Researcher: What surface does this 65-residue minibinder cover on its target, an SMI1/KNR4 family protein?

The target sequence is: MLLTPEVLTANSEVVAWLGSLDVSFTPDEEPWFTIDGVENPRQIGNDGCGGAFVLLPSQHVLYVSSEERAGIIAESFEALVQLVVARPYWLDILKFSAGGDLQEMRRAADGLEATREDEDEINEAREEIRSALGLSEPNDPVGALYEAVAGSGAIVRATDGCPFTTLFNRFSIDRKPMLRSAAA

The starting binder is: MKLLFSFLRFIYMLFPGATADELYEYLLEHKSGPRNASPEVRAELRALAEEAAEKFEAEREAAER

Computed backbone of the complex, before any changes:
Amino acid sequence: MLLTPEVLTANSEVVAWLGSLDVSFTPDEEPWFTIDGVENPRQIGNDGCGGAFVLLPSQHVLYVSSEERAGIIAESFEALVQLVVARPYWLDILKFSAGGDLQEMRRAADGLEATREDEDEINEAREEIRSALGLSEPNDPVGALYEAVAGSGAIVRATDGCPFTTLFNRFSIDRKPMLRSAAA
Amino acid sequence: MKLLFSFLRFIYMLFPGATADELYEYLLEHKSGPRNASPEVRAELRALAEEAAEKFEAEREAAER
Repeated sequence: MLLTPEVLTANSEVVAWLGSLDVSFTPDEEPWFTIDGVENPRQIGNDGCGGAFVLLPSQHVLYVSSEERAGIIAESFEALVQLVVARPYWLDILKFSAGGDLQEMRRAADGLEATREDEDEINEAREEIRSALGLSEPNDPVGALYEAVAGSGAIVRATDGCPFTTLFNRFSIDRKPMLRSAAA
Repeated sequence: MKLLFSFLRFIYMLFPGATADELYEYLLEHKSGPRNASPEVRAELRALAEEAAEKFEAEREAAER
């Protein structure tokens, strides 16, 4: 099955269930960023954190965060949907990556999954989307996410030309992070 | 809101005893950006952090009995 944004958005129940996972695949043509070598970037959606999903000409999916971080997170639109269903908290995993440490990401993912007590709506959304789209379970979604971000070559810039940084954020599950106001 | 509440539960499990102020700061770090910075959004995040801190502390104290 070839899953595209157009095929997905034609299914209103899947769209609603994705909203429960904090994701919307509504086209938006007013980006706050540019991508080197990519004319008219195809923004295919957004999340509740203010980030944008961009489908590149290579068919990779780039995520551009509201915090001036960016990187490729999936090899295709279908892989993006598989990631979101398998690990709805994928952005949190990147936040607690200790600068790009795969083992930290795995520990964060395990902890985030373990704290999903009483999240029937989220679990139902994951199951309903997987069933409706016939998605297979990815073998190692955390590893795939790590490889995509680590291998990202896309250069994303603010409107003033300043390049965005990596999606690997500095927080660690072993250490209470320094507050943003204190670190700035 | 359920995904944000689960995030706060994760933080609290990592750092038991986190205060409402600390949970609120984690929400700002997680949801920072112009769209999340409005006074209305900040009030919603603050209220969520206060609800979470009270609930998690009560649960922790009950479990320790």

Modeller: It covers helices and loops where hydrophobic side chains lie among charged ones. The binder's first helix rests on target Leu21, Phe96, Leu112 and Ile122, while its second helix and the following loop reach target Pro177, Arg180 and Cys49. Structures and outcomes here are computed rather than measured, with each substitution's effect inferred from the predicted interface.

Researcher: Call the best binder so far the baseline. What happens with Leu3Phe, Phe15Met and Gly33Pro?

Modeller: The prediction hardly moves. In the first helix, Phe3 keeps leucine's contact with target Ile122 but misses Leu21. In the loops, Met15 retains target Pro177 while losing Arg175 and Lys176, and position 33 still only brushes target Ser66. The baseline stays.

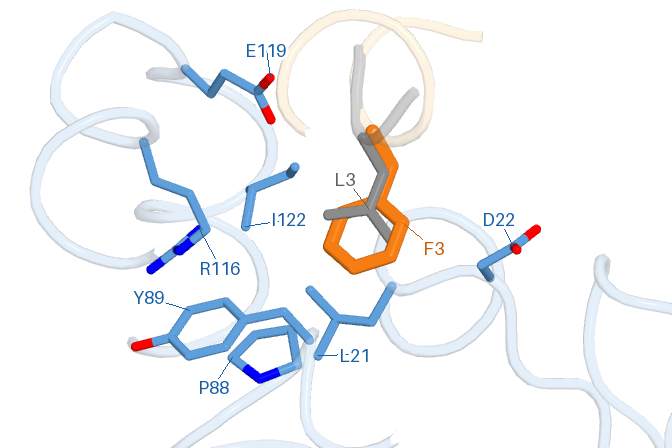
Leu3Phe is shown near target Leu21 and Ile122, with the old side chain gray, the new one orange and target residues blue. Each close-up shows one of several predicted models, with close polar atoms joined by dashes; the discussion ignores those that don't recur across predictions.

Researcher: What about Ser6Asn alone?

Modeller: It comes out about level and is not kept. This first-helix position trades a hydrogen bond to target Glu119 for packing against Tyr89 and Arg116, perhaps an even exchange.

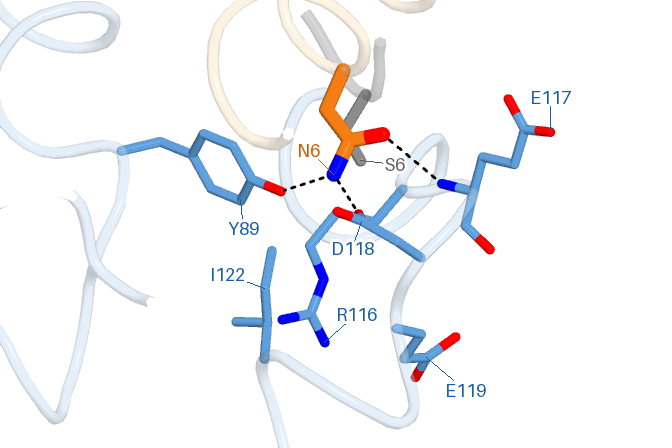
Ser6Asn is shown with target Tyr89, Arg116 and Glu119.

Researcher: And Glu29Lys, reversing a charge in the second helix?

Modeller: Neither gain nor loss is predicted. Glu29 has a salt bridge to target Arg180, a backbone hydrogen bond to Lys95 and contact with Phe171, whereas Lys29 merely grazes target Glu67. New packing elsewhere, including binder Leu3 on target Pro88, may compensate. Glu29 stays.

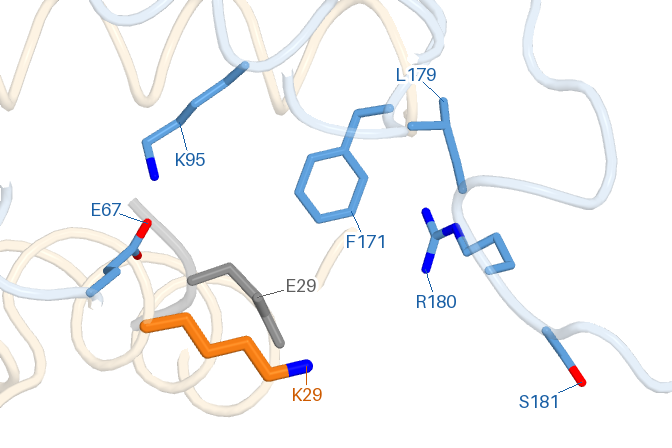
Glu29Lys is shown with target Glu67, Lys95, Phe171 and Arg180.

Researcher: How does a candidate with Leu3Tyr, Met13Ala, Tyr26Asn and Arg35Met fare?

Modeller: It is a predicted loss and is set aside. In the baseline, Leu3 touches target Leu21 and Ile122, while Met13, Tyr26 and Arg35 meet target Thr115, Pro177 and Gly50, respectively. Smaller side chains at 13 and 26 may sacrifice packing, but the candidate cannot be placed reliably and no substitution is isolated.

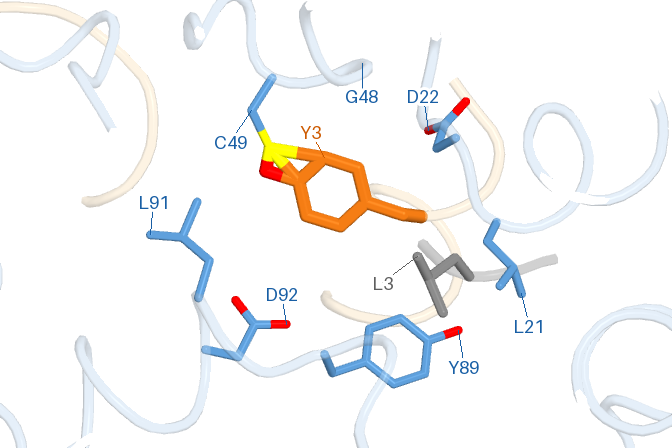
Leu3Tyr is shown with target Leu21, Asp22 and Tyr89.

Researcher: What do Lys2Arg, Leu3Phe and Ser6Asn do together?

Modeller: They leave the prediction much the same, so the baseline holds. Arg2 turns packing on target Glu121 into a salt bridge, Phe3 adds target Asp22, Pro88 and Tyr89, and Asn6 hydrogen-bonds to target Tyr89 instead of Glu119. These richer contacts do not explain the flat result.

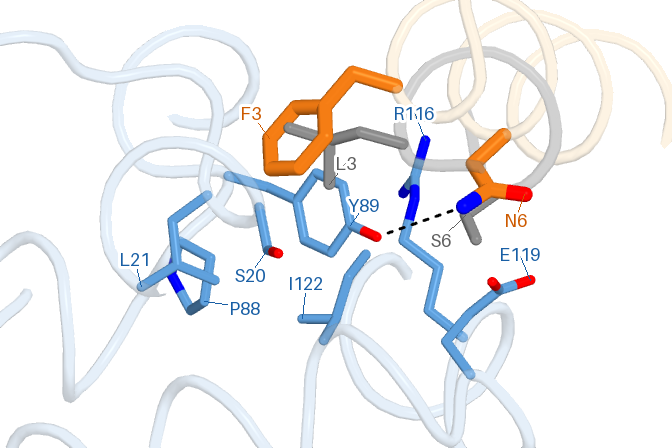
Leu3Phe and Ser6Asn are shown with target Leu21, Pro88, Tyr89 and Arg116.

Researcher: What about Arg9Asn, Phe10His, Phe15Leu and Ser32Pro?

Modeller: A loss is predicted, with no dependable pose, and the set is dropped. Binder Arg9 and Ser32 scarcely reach the target, but Phe10 lies against target Phe96, Gly111, Leu112 and Thr115, and Phe15 against target Arg175, Lys176 and Pro177. A more polar histidine and a smaller leucine could suit those surfaces less well, though their effects cannot be separated.

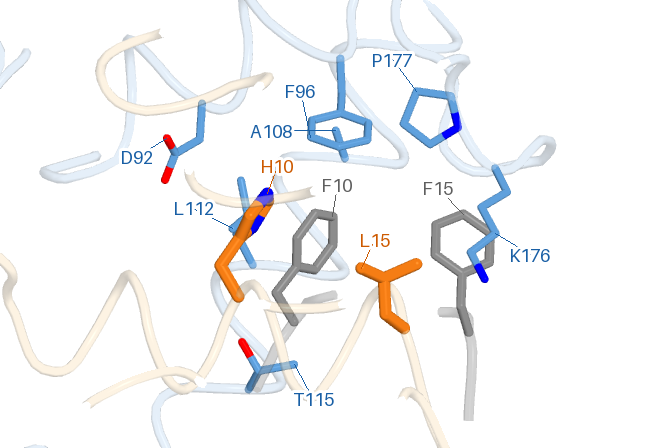
Phe10His and Phe15Leu are laid onto the baseline pose beside target Phe96, Leu112 and Pro177.

Researcher: And Leu3Phe, Met13Arg, Glu29Asp and Ser32Pro?

Modeller: This candidate brings a predicted gain and becomes the baseline. The larger Phe3 adds target Asp22 and Tyr89, while Arg13 preserves methionine's contact with target Thr115. Asp29 forms a salt bridge with target Arg170 instead of Arg180, though it sits near the similarly charged Glu67. Pro32, which may stiffen the loop, now rests on target Cys49. The credit belongs to the whole set.

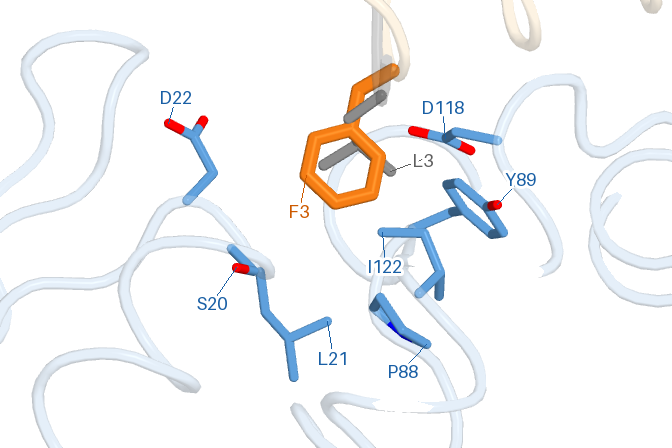
Leu3Phe is shown with target Leu21, Asp22, Tyr89 and Ile122.

Researcher: From there, what comes of Ser6Asn, Tyr26Ile and Asp29Glu?

Modeller: The predicted gain is large, and all three carry forward. Ser6 makes little contact in the baseline, but Asn6 hydrogen-bonds to target Asp120. In the second helix, Ile26 gives up tyrosine's contacts with target Lys95, Phe96 and Phe171, keeps Pro177 and adds Leu179. The longer Glu29 regains its salt bridge to target Arg180. The pose shifts too, so the benefit may lie in how the whole binder settles.

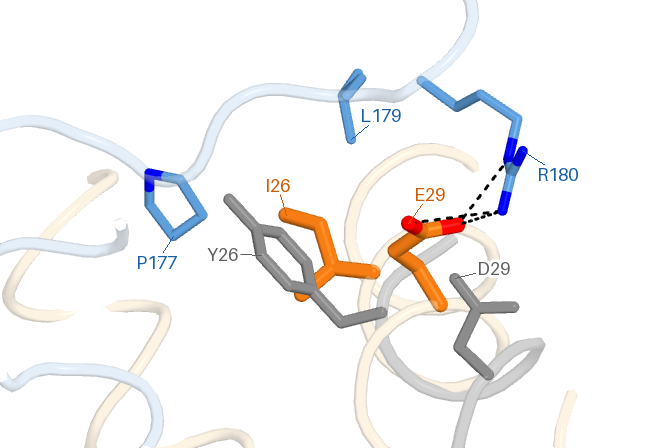
Tyr26Ile and Asp29Glu are shown with target Pro177, Leu179 and Arg180, with the old binder laid onto the new pose.

Researcher: How about Phe3Ala, Arg9His and Leu14Glu, all in the first helix?

Modeller: They give a large predicted loss and are discarded. With no trustworthy pose, only the old contacts offer clues. Alanine removes the ring lying among target Leu21, Tyr89 and Ile122. Histidine probably cannot sustain Arg9's salt bridge to target Glu117. Glutamate puts a charge where Leu14 meets the target's nonpolar Phe96, Ile173 and Pro177. Any of these could contribute.

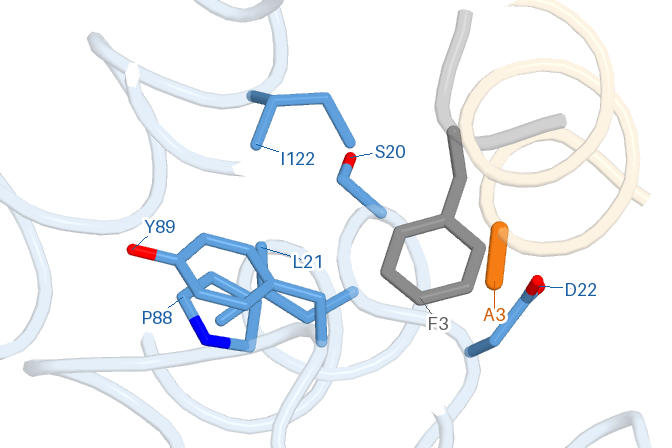
Phe3Ala is shown with target Leu21, Pro88, Tyr89 and Ile122.

Researcher: What happens with Arg9Gln, Phe10Asp, Leu14Met and Pro32Leu?

Modeller: Again the predicted loss is large, the placement uncertain and the baseline unchanged. Burying aspartate where Phe10 meets target Phe96, Leu112 and Ile173 would plausibly be costly. However, Gln9 also lacks the charge that pairs with target Glu117, Met14 alters a hydrophobic contact, and Leu32 replaces a proline touching target Glu67, so the cause remains open.

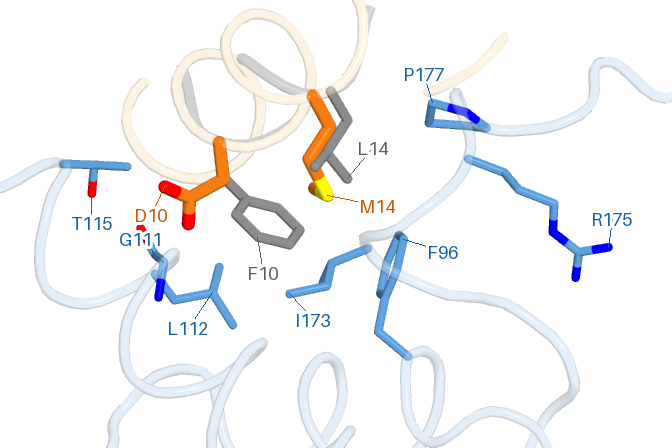
Phe10Asp and Leu14Met are laid onto the baseline pose beside target Phe96, Leu112 and Ile173.

Researcher: And a candidate with Phe3Leu, Asn6Lys, Glu29Arg and Pro34Val?

Modeller: It roughly ties with the baseline and is not adopted. In a shifted pose, Leu3 retains only target Leu21 and Ile122. Lys6 leaves target Asp120 for a salt bridge to Glu119 and a hydrogen bond to Leu112's backbone. Arg29 bonds to the backbone of target Arg180 in place of the salt bridge, and Val34 finds no stable partner. The new polar contacts may offset the lost ones.

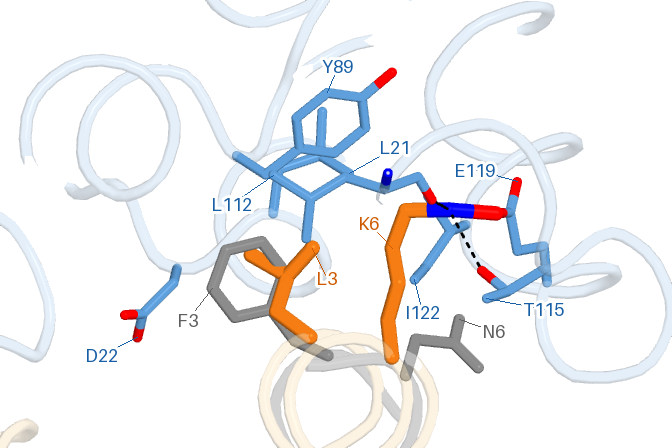
Phe3Leu and Asn6Lys are shown with target Leu21, Leu112, Glu119 and Ile122.

Researcher: What does Phe15Met do by itself?

Modeller: It causes a large predicted loss, so Phe15 stays. The ring rests on target Lys176 and Pro177, whereas methionine meets target Phe96 and Arg175 in a different pose. The ring may help set the binder's orientation. Since the first candidate includes this substitution without a loss, its cost seems to depend on the surrounding sequence.

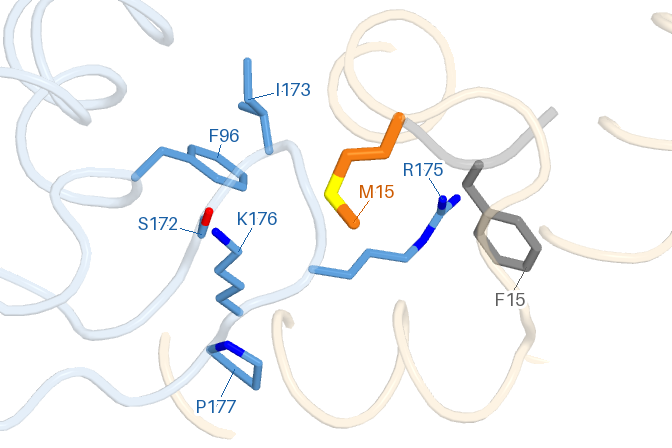
Phe15Met is shown with target Phe96, Arg175, Lys176 and Pro177.

Researcher: And Arg35Leu, in the loop after the second helix?

Modeller: A steep loss is predicted, and arginine is retained. Arg35 forms a salt bridge with target Asp22 and touches Gly48. Leucine cannot pair with that acid, a plausible cause, although this candidate has no reliable pose to inspect.

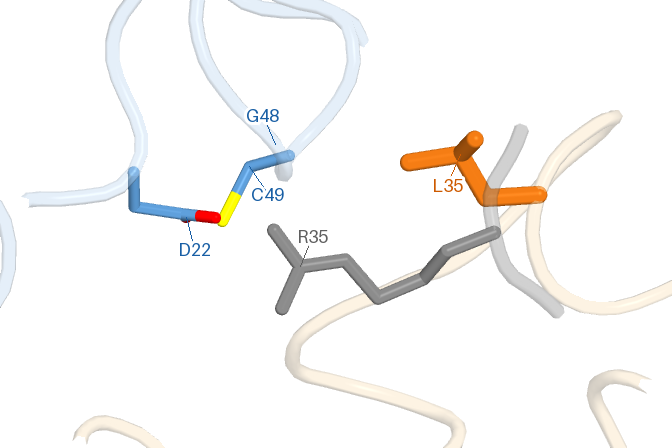
Arg35Leu is laid onto the baseline pose beside target Asp22, Gly48 and Cys49.

Researcher: What about Gly33Pro alone, in the same loop?

Modeller: That yields a predicted gain and joins the baseline. Either residue only skims the target around Gly48, but binder Pro34 now meets target Cys49, while binder Leu14 loses target Pro177. Direct contacts explain little. Proline may restrict the loop to a useful shape in this background, though the first candidate carries it with no net benefit.

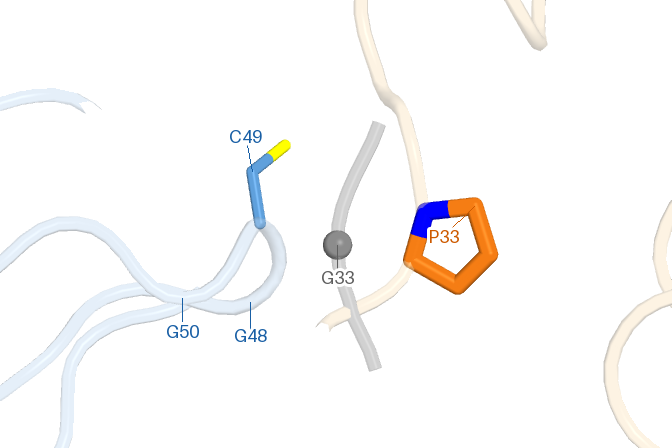
Gly33Pro is shown with target Gly48, Cys49 and Gly50.

Researcher: How do Phe3Ser, Asn6Glu, Glu25Ala and His30Val fare?

Modeller: The result is a large predicted loss, and none is kept. The pose shifts, and the small, polar Ser3 holds none of the ring's contacts. Glu6 loses the hydrogen bond to target Asp120 and lies near Glu119, where repulsion is likely. Val30 keeps target Lys95 and Phe171 but loses Phe96, and position 25 has no lasting contact either way. The first-helix substitutions look the likeliest causes, but neither is isolated.

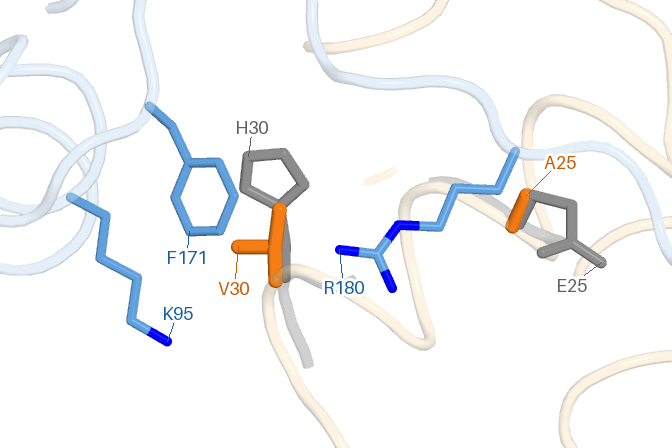
His30Val and Glu25Ala are shown with target Lys95, Phe171 and Arg180, with the old binder laid onto the new pose.

Researcher: What does Asn6Arg do?

Modeller: It produces a predicted gain and is carried forward. Where asparagine hydrogen-bonds to target Asp120, arginine forms a salt bridge. It also hydrogen-bonds to target Asn123 and the backbone of Thr115, and lies along Tyr89, Glu117 and Ile122. Its reach and branched, charged tip apparently outweigh the like charges of nearby target Arg116 and Arg126. Lysine here comes only within a mixed, level candidate, so charge alone is not shown to suffice.

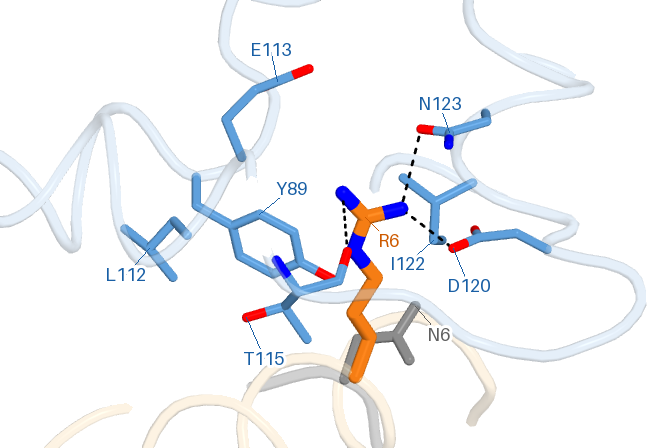
Asn6Arg is shown with target Tyr89, Thr115, Asp120 and Asn123.

Researcher: Which design is best overall?

Modeller: The one carrying Leu3Phe, Ser6Arg, Met13Arg, Tyr26Ile, Ser32Pro and Gly33Pro. It shows a large predicted gain over the start and has a confidently modelled interface.

Its sequence is: MKFLFRFLRFIYRLFPGATADELYEILLEHKPPPRNASPEVRAELRALAEEAAEKFEAEREAAER

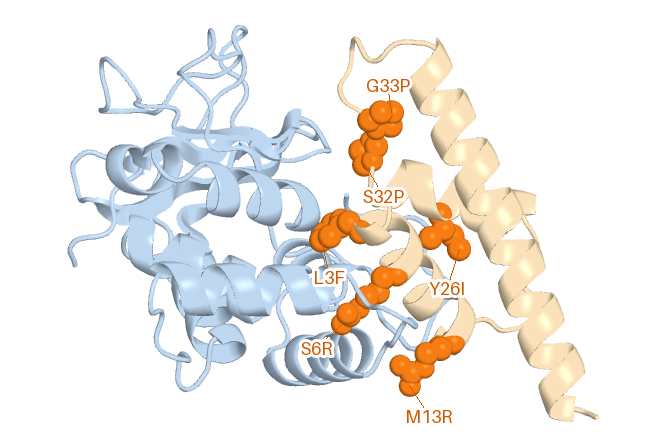
The whole final complex is shown with the target pale blue, the binder pale orange and side chains that differ from the start as orange spheres.

Researcher: So what does this target want from a binder?

Modeller: The predictions favor a first helix with bulky hydrophobic side chains: Phe3 against target Leu21, Tyr89 and Ile122, Phe10 against target Phe96 and Leu112, and Leu14 against target Ile173. Leucine also seems tolerated at 3. Alongside these, they favor long positive side chains, with Arg6 reaching target Asp120 and Arg9 reaching target Glu117.

Further along the binder, they favor aromatic Phe15 and nonpolar Ile26 on target Pro177, His30 by target Phe96 and Phe171, and a proline-rich loop beside target Cys49. Binder Glu29 pairs with target Arg180, though its charge appears negotiable.

The clearest things to avoid are methionine at 15 and leucine at 35, each a large predicted loss alone, even though Arg35 is not among the final contacts. On less direct evidence from combined substitutions, the predictions also disfavor small side chains at 3, polar ones at 10, and acids at 6 or 14.